# Side-chain changes in a minibinder modelled against TusC

A phenylalanine on one helix of the sulfurtransferase complex subunit TusC, from Pseudomonadota, was the most distinctive residue of the site studied here. Beside it lay a methionine, several alanines and two acidic residues, with a β-strand nearby. The binder was a 63-residue miniprotein with a short N-terminal strand and two helices. All structures and outcomes were computed, and none was tested experimentally.

Target sequence: MQRKKILFVFRRAPFDGNRPSELLDAAMMAAAFGQEVELAFLDDGVFLFSADPQTMKGQFDELGDSDIDHIWVERDSLVERRLTLPAGPLPLDLLDRSELTRIIAGADAVVSG

Starting binder sequence: MFISVKDFLLELATEMIREYLDFAKSPDDDDREENEEKLERMRDLLAKAAKRLIRIIKSEDNQ

Predicted starting complex, target first:
Amino acid sequence: MQRKKILFVFRRAPFDGNRPSELLDAAMMAAAFGQEVELAFLDDGVFLFSADPQTMKGQFDELGDSDIDHIWVERDSLVERRLTLPAGPLPLDLLDRSELTRIIAGADAVVSG
Amino acid sequence: MFISVKDFLLELATEMIREYLDFAKSPDDDDREENEEKLERMRDLLAKAAKRLIRIIKSEDNQ
């Protein structure tokens, strides 16, 4: 099986059902199967870092144990919402829009919910 | 290329089935225990992917 670079893009807050949870689970399954997996959080997706731990059901803890190559967060999305990155073990990298555009263009597949 | 979660899981499951069958036909004879563990892990991943696909397909049918 050829290894592909797959970018999972999180644009929705947890308010709108299970879509962010399903997307994150799919990302972790792809990583477990040996794919090159990266995540990107932008727009309302940045609210996921502020979600009640019960709402995300511990998936961010599980994410820390996954073979995810990079977790990107769009800086403008945080600034516009007056949010900061949470303290924690996840290696989050801030990007501006132009950098994120290059990341998207470089992926073999882009999956978003 | 942009794809839906459903299409992604379909593609992933298809590739996982192919790899499972290929490995089951030609295991490494020098390490039976490791081969059995790998097969079990691959089956577990396939089962999880199938459950997600079924859930997504049912959600789309209700629209």
């Amino acid at each position: 099986m050829q290894r592909k670079k797959i970018l999972f893009v999180f644009r929705r807050a947890p308010f709108d059902g299970n879509r962010p949870s399903e997307l994150l689970d799919a990302a972790m399954m792809a990583a477990a199967f040996g794919q090159e997996v990266e995540l990107a959080f932008l727009d309302d997706g940045v609210f996921l870092f502020s979600a009640d731990p019960q709402t995300m059901k511990g998936q961010f803890d599980e994410l820390g144990d996954s073979d995810i190559d990079h977790i990107w967060v769009e800086r403008d999305s945080l600034v516009e919402r007056r949010l900061t990155l949470p303290a924690g073990p996840l290696p989050l990298d801030l990007l501006d829009r132009s950098e994120l555009t290059r990341i998207i263009a470089g992926a073999d597949a882009v999956v978003s919910g | 290329m942009f794809i839906s979660v459903k299409d992604f899981l379909l593609e992933l499951a298809t590739e996982m089935i192919r790899e499972y069958l290929d490995f089951a036909k030609s295991p490494d004879d020098d390490d039976r225990e490791e081969n059995e563990e790998k097969l079990e892990r691959m089956r577990d991943l396939l089962a999880k992917a199938a459950k997600r696909l079924i859930r997504i397909i049912k959600s789309e049918d209700n629209q």

In the starting model, the binder's strand paired with target V110. On its first helix, F8 lay against target I6, F8, A30 and V111, while L12, M16 and E19 gathered around target F33. On its second helix, L45 met target A32 and F33, and R52 formed a salt bridge with target D25. Each mutant was made from, and compared with, the best design so far, called the parent. All mutations were in the binder.

## 1. E19N+A49K

The first mutant carried E19N+A49K, and the predicted outcome was a loss of affinity. In the parent, E19 rested on target F33 and A49 grazed target M29. The mutant could not be placed reliably. A shorter side chain at 19 may have covered less of the ring, or lysine may have suited the nonpolar methionine poorly.

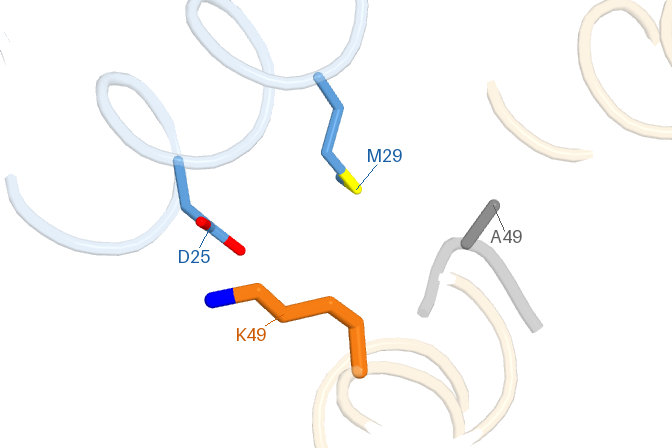
A49K near target D25 and M29, with the mutant laid onto the parent's pose; in the close-ups, old side chains are gray, new ones orange and target residues blue. These views use one predicted model apiece and draw its polar contacts as dashes; the text counts only contacts that most of the models share.

## 2. V5L+E19I

The binder with V5L+E19I was expected to bind about as avidly as the parent. V5 had lightly touched target L23, A26, V111 and S112, and both replacements were plausible partners for nonpolar surfaces. The mutant's position was uncertain, however, which made this weak evidence that either was tolerated.

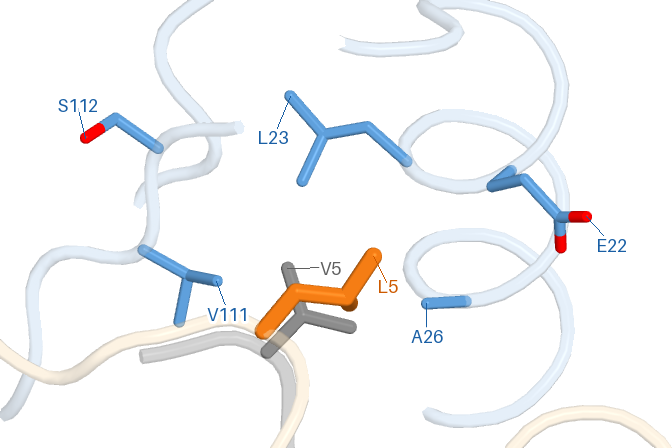
V5L among target E22, L23, A26, V111 and S112.

## 3. L12F+E15D

Relative to the parent, L12F+E15D gave a roughly equivalent predicted binder. Phenylalanine at 12 kept the contact with target F33 and added target M29. The shorter D15 no longer reached target M1, and binder F8 lost its packing on target I6. The gains and losses may have cancelled.

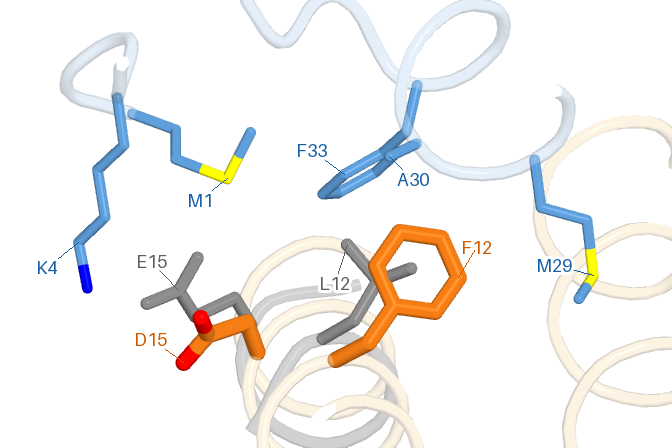
L12F+E15D near target M1, M29, A30 and F33.

## 4. I3T+A49I

For the I3T+A49I mutant, modelled binding persisted essentially unchanged. I3 had made a backbone hydrogen bond to target V110 and packed on V111, whereas threonine only brushed target S112. In exchange, I49 and binder L45 settled on target M29, binder V5 on target L23, and binder E15 on target F33. Better helix packing perhaps offset the looser strand.

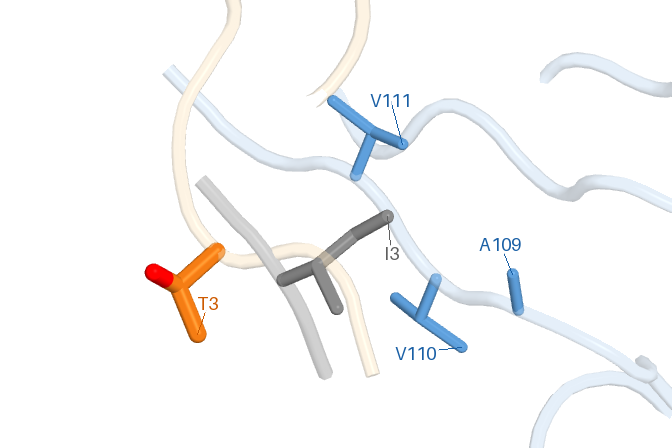
I3T beside target A109, V110 and V111.

## 5. F8R+L45F

With F8R+L45F, the predicted outcome was weaker affinity. No dependable arrangement of the complex emerged. Binder F8 had occupied a wholly nonpolar patch, where an arginine would probably find no partner for its charge. The ring introduced at 45 might also have crowded target A32 and F33.

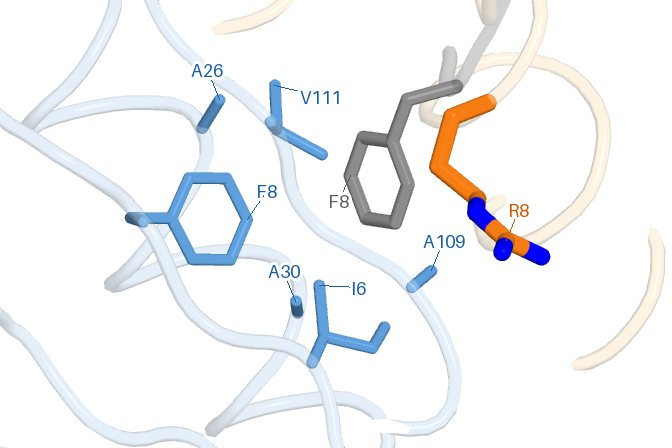
F8R among target I6, F8, A26, A30, A109 and V111.

## 6. M16E+K48L

The binder carrying M16E+K48L was predicted to bind less avidly than the parent. M16 had packed on target F33 and K48 had skimmed target M29, but the mutant's contacts could not be established. A carboxylate was plausibly a poor substitute for methionine against an aromatic ring, although the loss of the lysine could also have mattered.

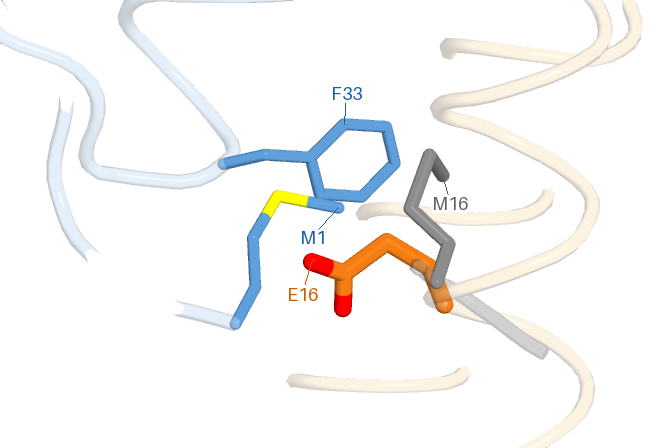
M16E near target M1 and F33.

## 7. I3F+E19P

Compared with the parent, I3F+E19P made a poorer binder in the model. Its placement was unresolved. Proline lacks the amide hydrogen needed within a helix, so it may have distorted the segment facing target F33. Any effect of phenylalanine at 3, where isoleucine had met target V111, could not be separated from this.

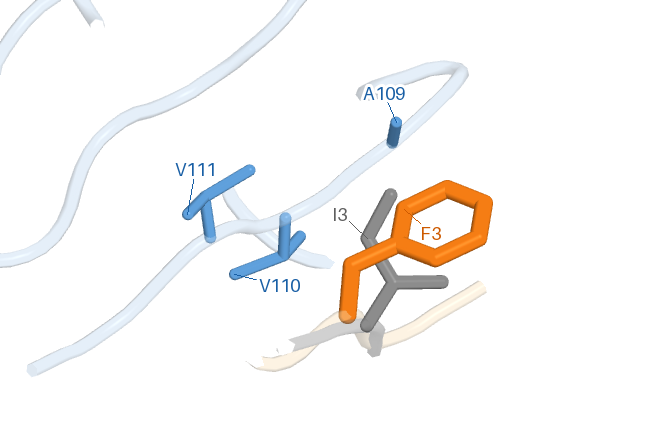
I3F beside target A109, V110 and V111.

## 8. E15L+E19W

For E15L+E19W, computed binding deteriorated. Two glutamates that had touched target M1 and F33, respectively, became hydrophobic, and the model found no convincing docking. Added nonpolar bulk did not appear to be enough here, though the contacts offered no specific explanation.

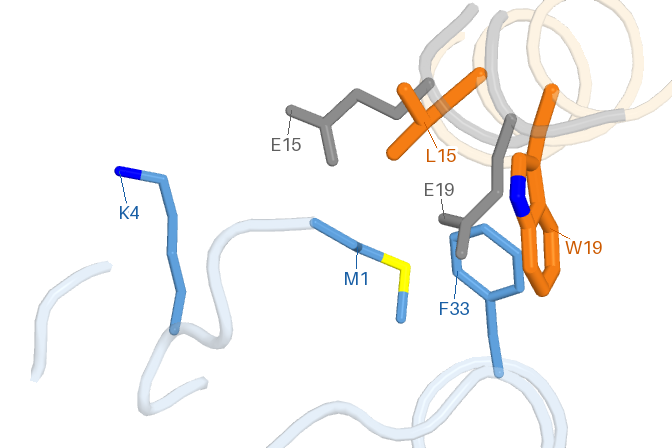
E15L+E19W near target M1, K4 and F33.

## 9. V5L+L45I

The V5L+L45I mutant showed no appreciable change in predicted affinity. Leucine at 5 turned the valine's glancing contacts into packing on target E22, L23 and V111. Isoleucine at 45, which branches closer to the backbone than leucine, kept target A32 but lost F33. One helix thus seemed to gain what the other gave up.

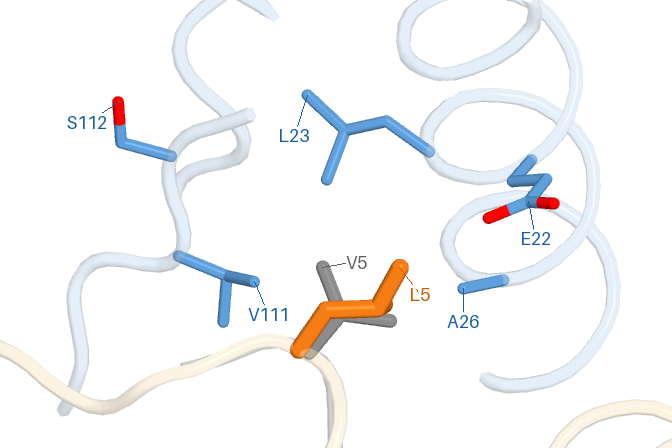
V5L among target E22, L23, A26, V111 and S112.

## 10. L12V+L45P

With L12V+L45P, the binder was expected to hold the target less avidly than the parent did. Both leucines had rested on target F33, and without them the binding geometry was undefined. Valine shortened one side chain while proline probably disturbed the second helix, so the ring may have lost cover from both helices.

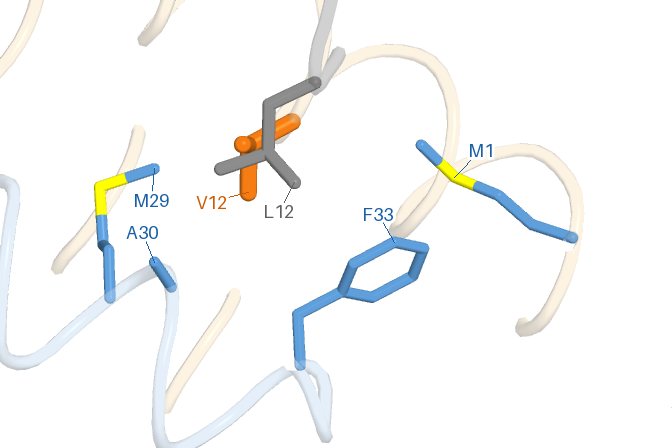
L12V near target M1, M29, A30 and F33.

## 11. L9W+L12V

Relative to the parent, L9W+L12V produced a poorer predicted binder. L9 had only grazed target A26 and M29, and the mutant had no trustworthy placement. Tryptophan may have been too large for that space. Both mutants containing L12V had fared worse, which suggested that valine was too short, but each also carried another drastic change.

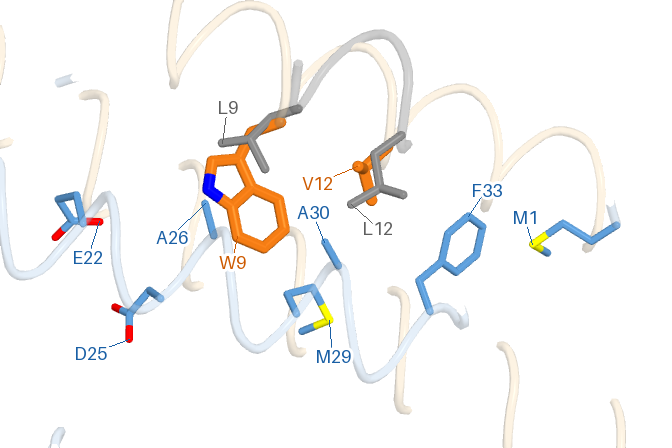
L9W+L12V near target D25, A26, M29, A30 and F33.

## 12. A47E+S59R

For the A47E+S59R mutant, modelled binding improved greatly. Neither original residue had made a steady contact, and E47 still made none. R59, however, formed a salt bridge with target E22 and packed on target R19 despite their like charges. Binder R52 shifted its packing from target D25 to E22, while binder E15 gained target F33 and binder L45 gained target M29.

The long arginine plausibly anchored the far end of the second helix, although an indirect contribution from E47 could not be excluded. This mutant became the parent.

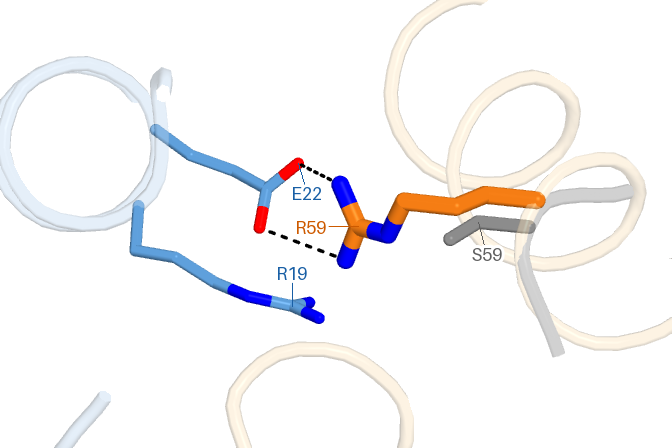
S59R beside target R19 and E22.

## 13. E19D+L45V

The predicted outcome of E19D+L45V was a large loss of affinity. E19 had lain on target F33, and L45 now spanned target M29, A32 and F33. With both shortened, the complex could not be modelled with confidence. The new residues had less reach and lower helix propensity, and either property could have weakened packing around the ring.

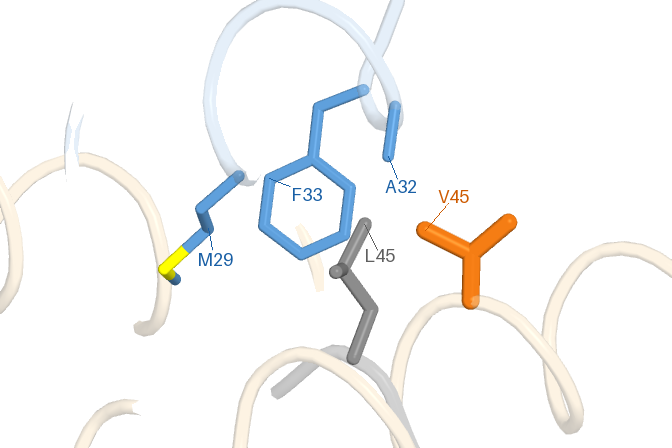
L45V facing target M29, A32 and F33.

## 14. M1S+I3Y

The binder with M1S+I3Y was expected to bind more avidly than the parent. S1 retained the backbone hydrogen bond to target V110. Y3 kept the isoleucine's contacts with target V110 and V111, adding packing on A109 and a backbone hydrogen bond to S112. Binder V5 came to rest on target L23, while binder R52 lost a salt bridge to target E22.

Fuller strand pairing was a likely explanation, though neither mutation was tested alone. Both were carried forward.

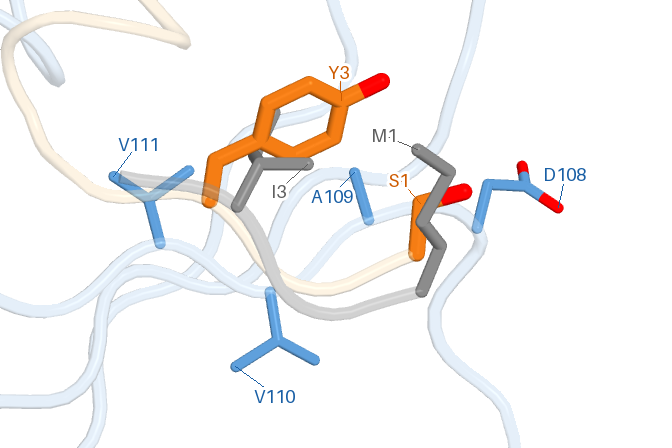
M1S+I3Y along target D108, A109, V110 and V111.

## 15. E19Y+R52T

Against the new parent, E19Y+R52T gave an equivalent binder in the prediction. Tyrosine packed on target F33, as glutamate had. T52 gave up the arginine's salt bridge to target D25 and its packing on E22, and only just reached M29. Either those contacts mattered little or the tyrosine compensated for them.

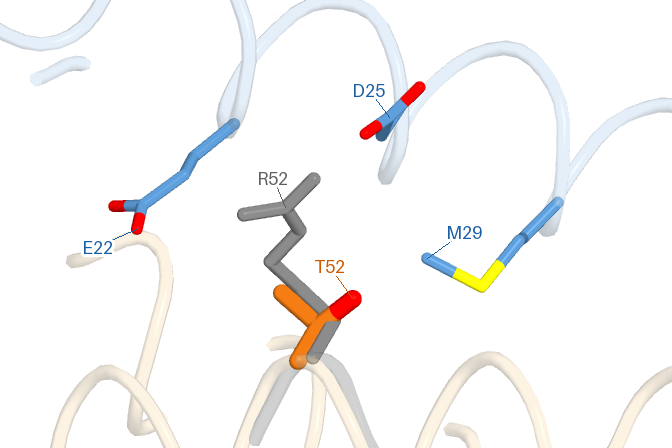
R52T near target E22, D25 and M29.

## 16. F2Y+E15D

For F2Y+E15D, predicted binding remained much the same. Y2 lay on target V110 just as phenylalanine had, and D15 preserved the contact with target F33. These conservative changes apparently left the local packing intact.

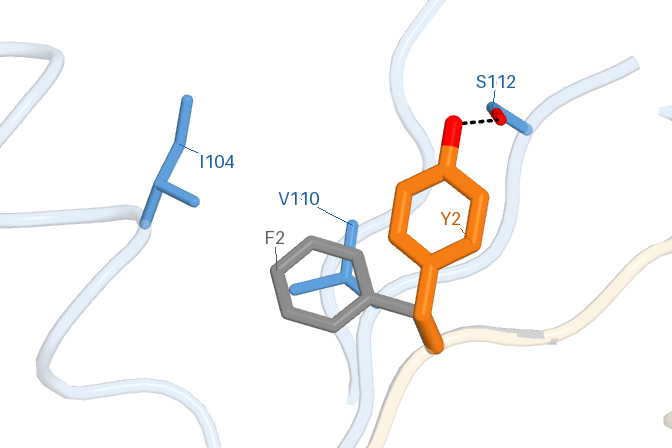
F2Y near target I104, V110 and S112.

## 17. S4N+R52N

The S4N+R52N mutant brought a predicted gain of affinity. Position 4, in the loop after the binder's strand, touched target V111 and S112 only lightly before and after. N52 replaced the salt bridge to target D25 with a hydrogen bond and stayed on M29, but no longer packed on E22.

A compact amide may have fitted better than arginine while still engaging D25, which threonine had not done. The effect of S4N was not isolated, and both mutations passed into the new parent.

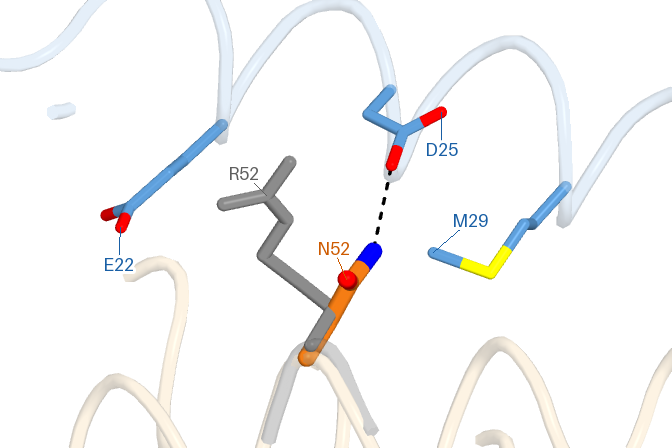
R52N near target E22, D25 and M29.

## 18. M16V+A49M

The binder bearing M16V+A49M was expected to bind about as avidly as the parent. V16 still packed on target F33, and M49 pressed on target M29, which alanine had scarcely reached. However, binder L45 lost target A32, and binder K48 lost both its packing on target M29 and a salt bridge it made to D25 in the parent. The larger side chain at 49 seemed to displace contacts as well as add them.

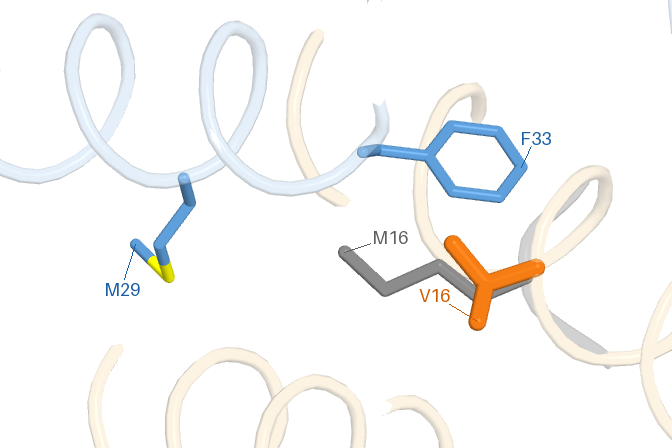
M16V near target M29 and F33.

## 19. V5A+L9K

Relative to the parent, V5A+L9K made a far poorer predicted binder. V5 had packed on target L23 and L9 on target A26, and the mutant yielded no credible complex. Trimming one hydrophobic side chain and putting a charge in place of the other probably undermined the nonpolar face of the first helix.

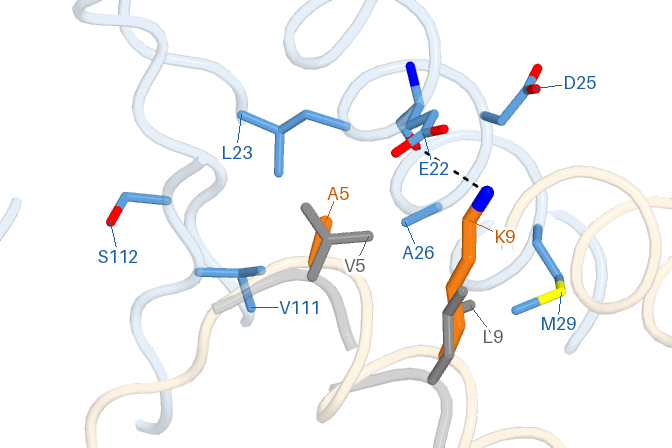
V5A+L9K near target E22, L23, D25, A26 and M29.

## The final design and the preferences of the site

The best design was mutant 17, which combined M1S+I3Y+S4N+A47E+R52N+S59R. Its interface was modelled with confidence, and it was predicted to bind far better than the starting design.

Final binder sequence: SFYNVKDFLLELATEMIREYLDFAKSPDDDDREENEEKLERMRDLLEKAAKNLIRIIKREDNQ

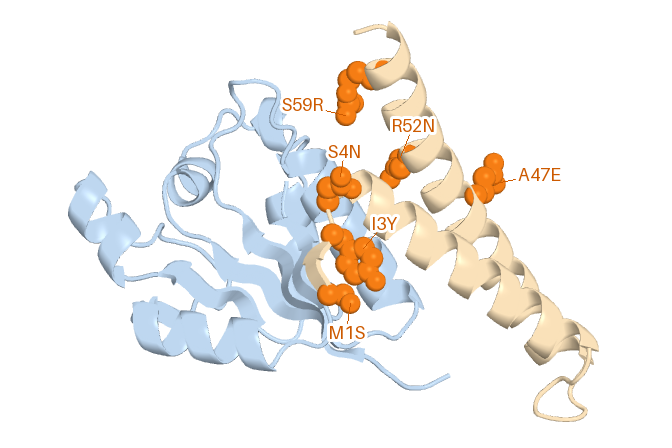
The whole final complex, with the target in pale blue, the binder in pale orange and the side chains that differ from the start as orange spheres.

Since mutations came in pairs, preferences at single positions remained inferences. The predictions favored a binder strand hydrogen-bonded through its backbone to target D108, V110 and S112, with aromatic residues at 2 and 3 covering target A109 to V111. They favored a hydrophobic centre, with binder V5 on target L23, L9 on target A26, and F8 among target I6, F8, A26, A30 and V111. Around target M29 and F33, they favored leucine or phenylalanine at 12, leucine or isoleucine at 45, and a nonpolar residue at 16.

Toward the target's acidic residues, the predictions favored polar partners: binder K48 and N52 for target D25, and a long basic side chain at 59 for target E22. Larger nonpolar residues at 49 brought no net benefit. The changes to avoid, as judged from the mutants with weaker predicted binding, were charges at binder positions 8, 9 or 16, prolines within the helices, tryptophan at 9 or 19, and shortened side chains at 5, 12, 19 or 45.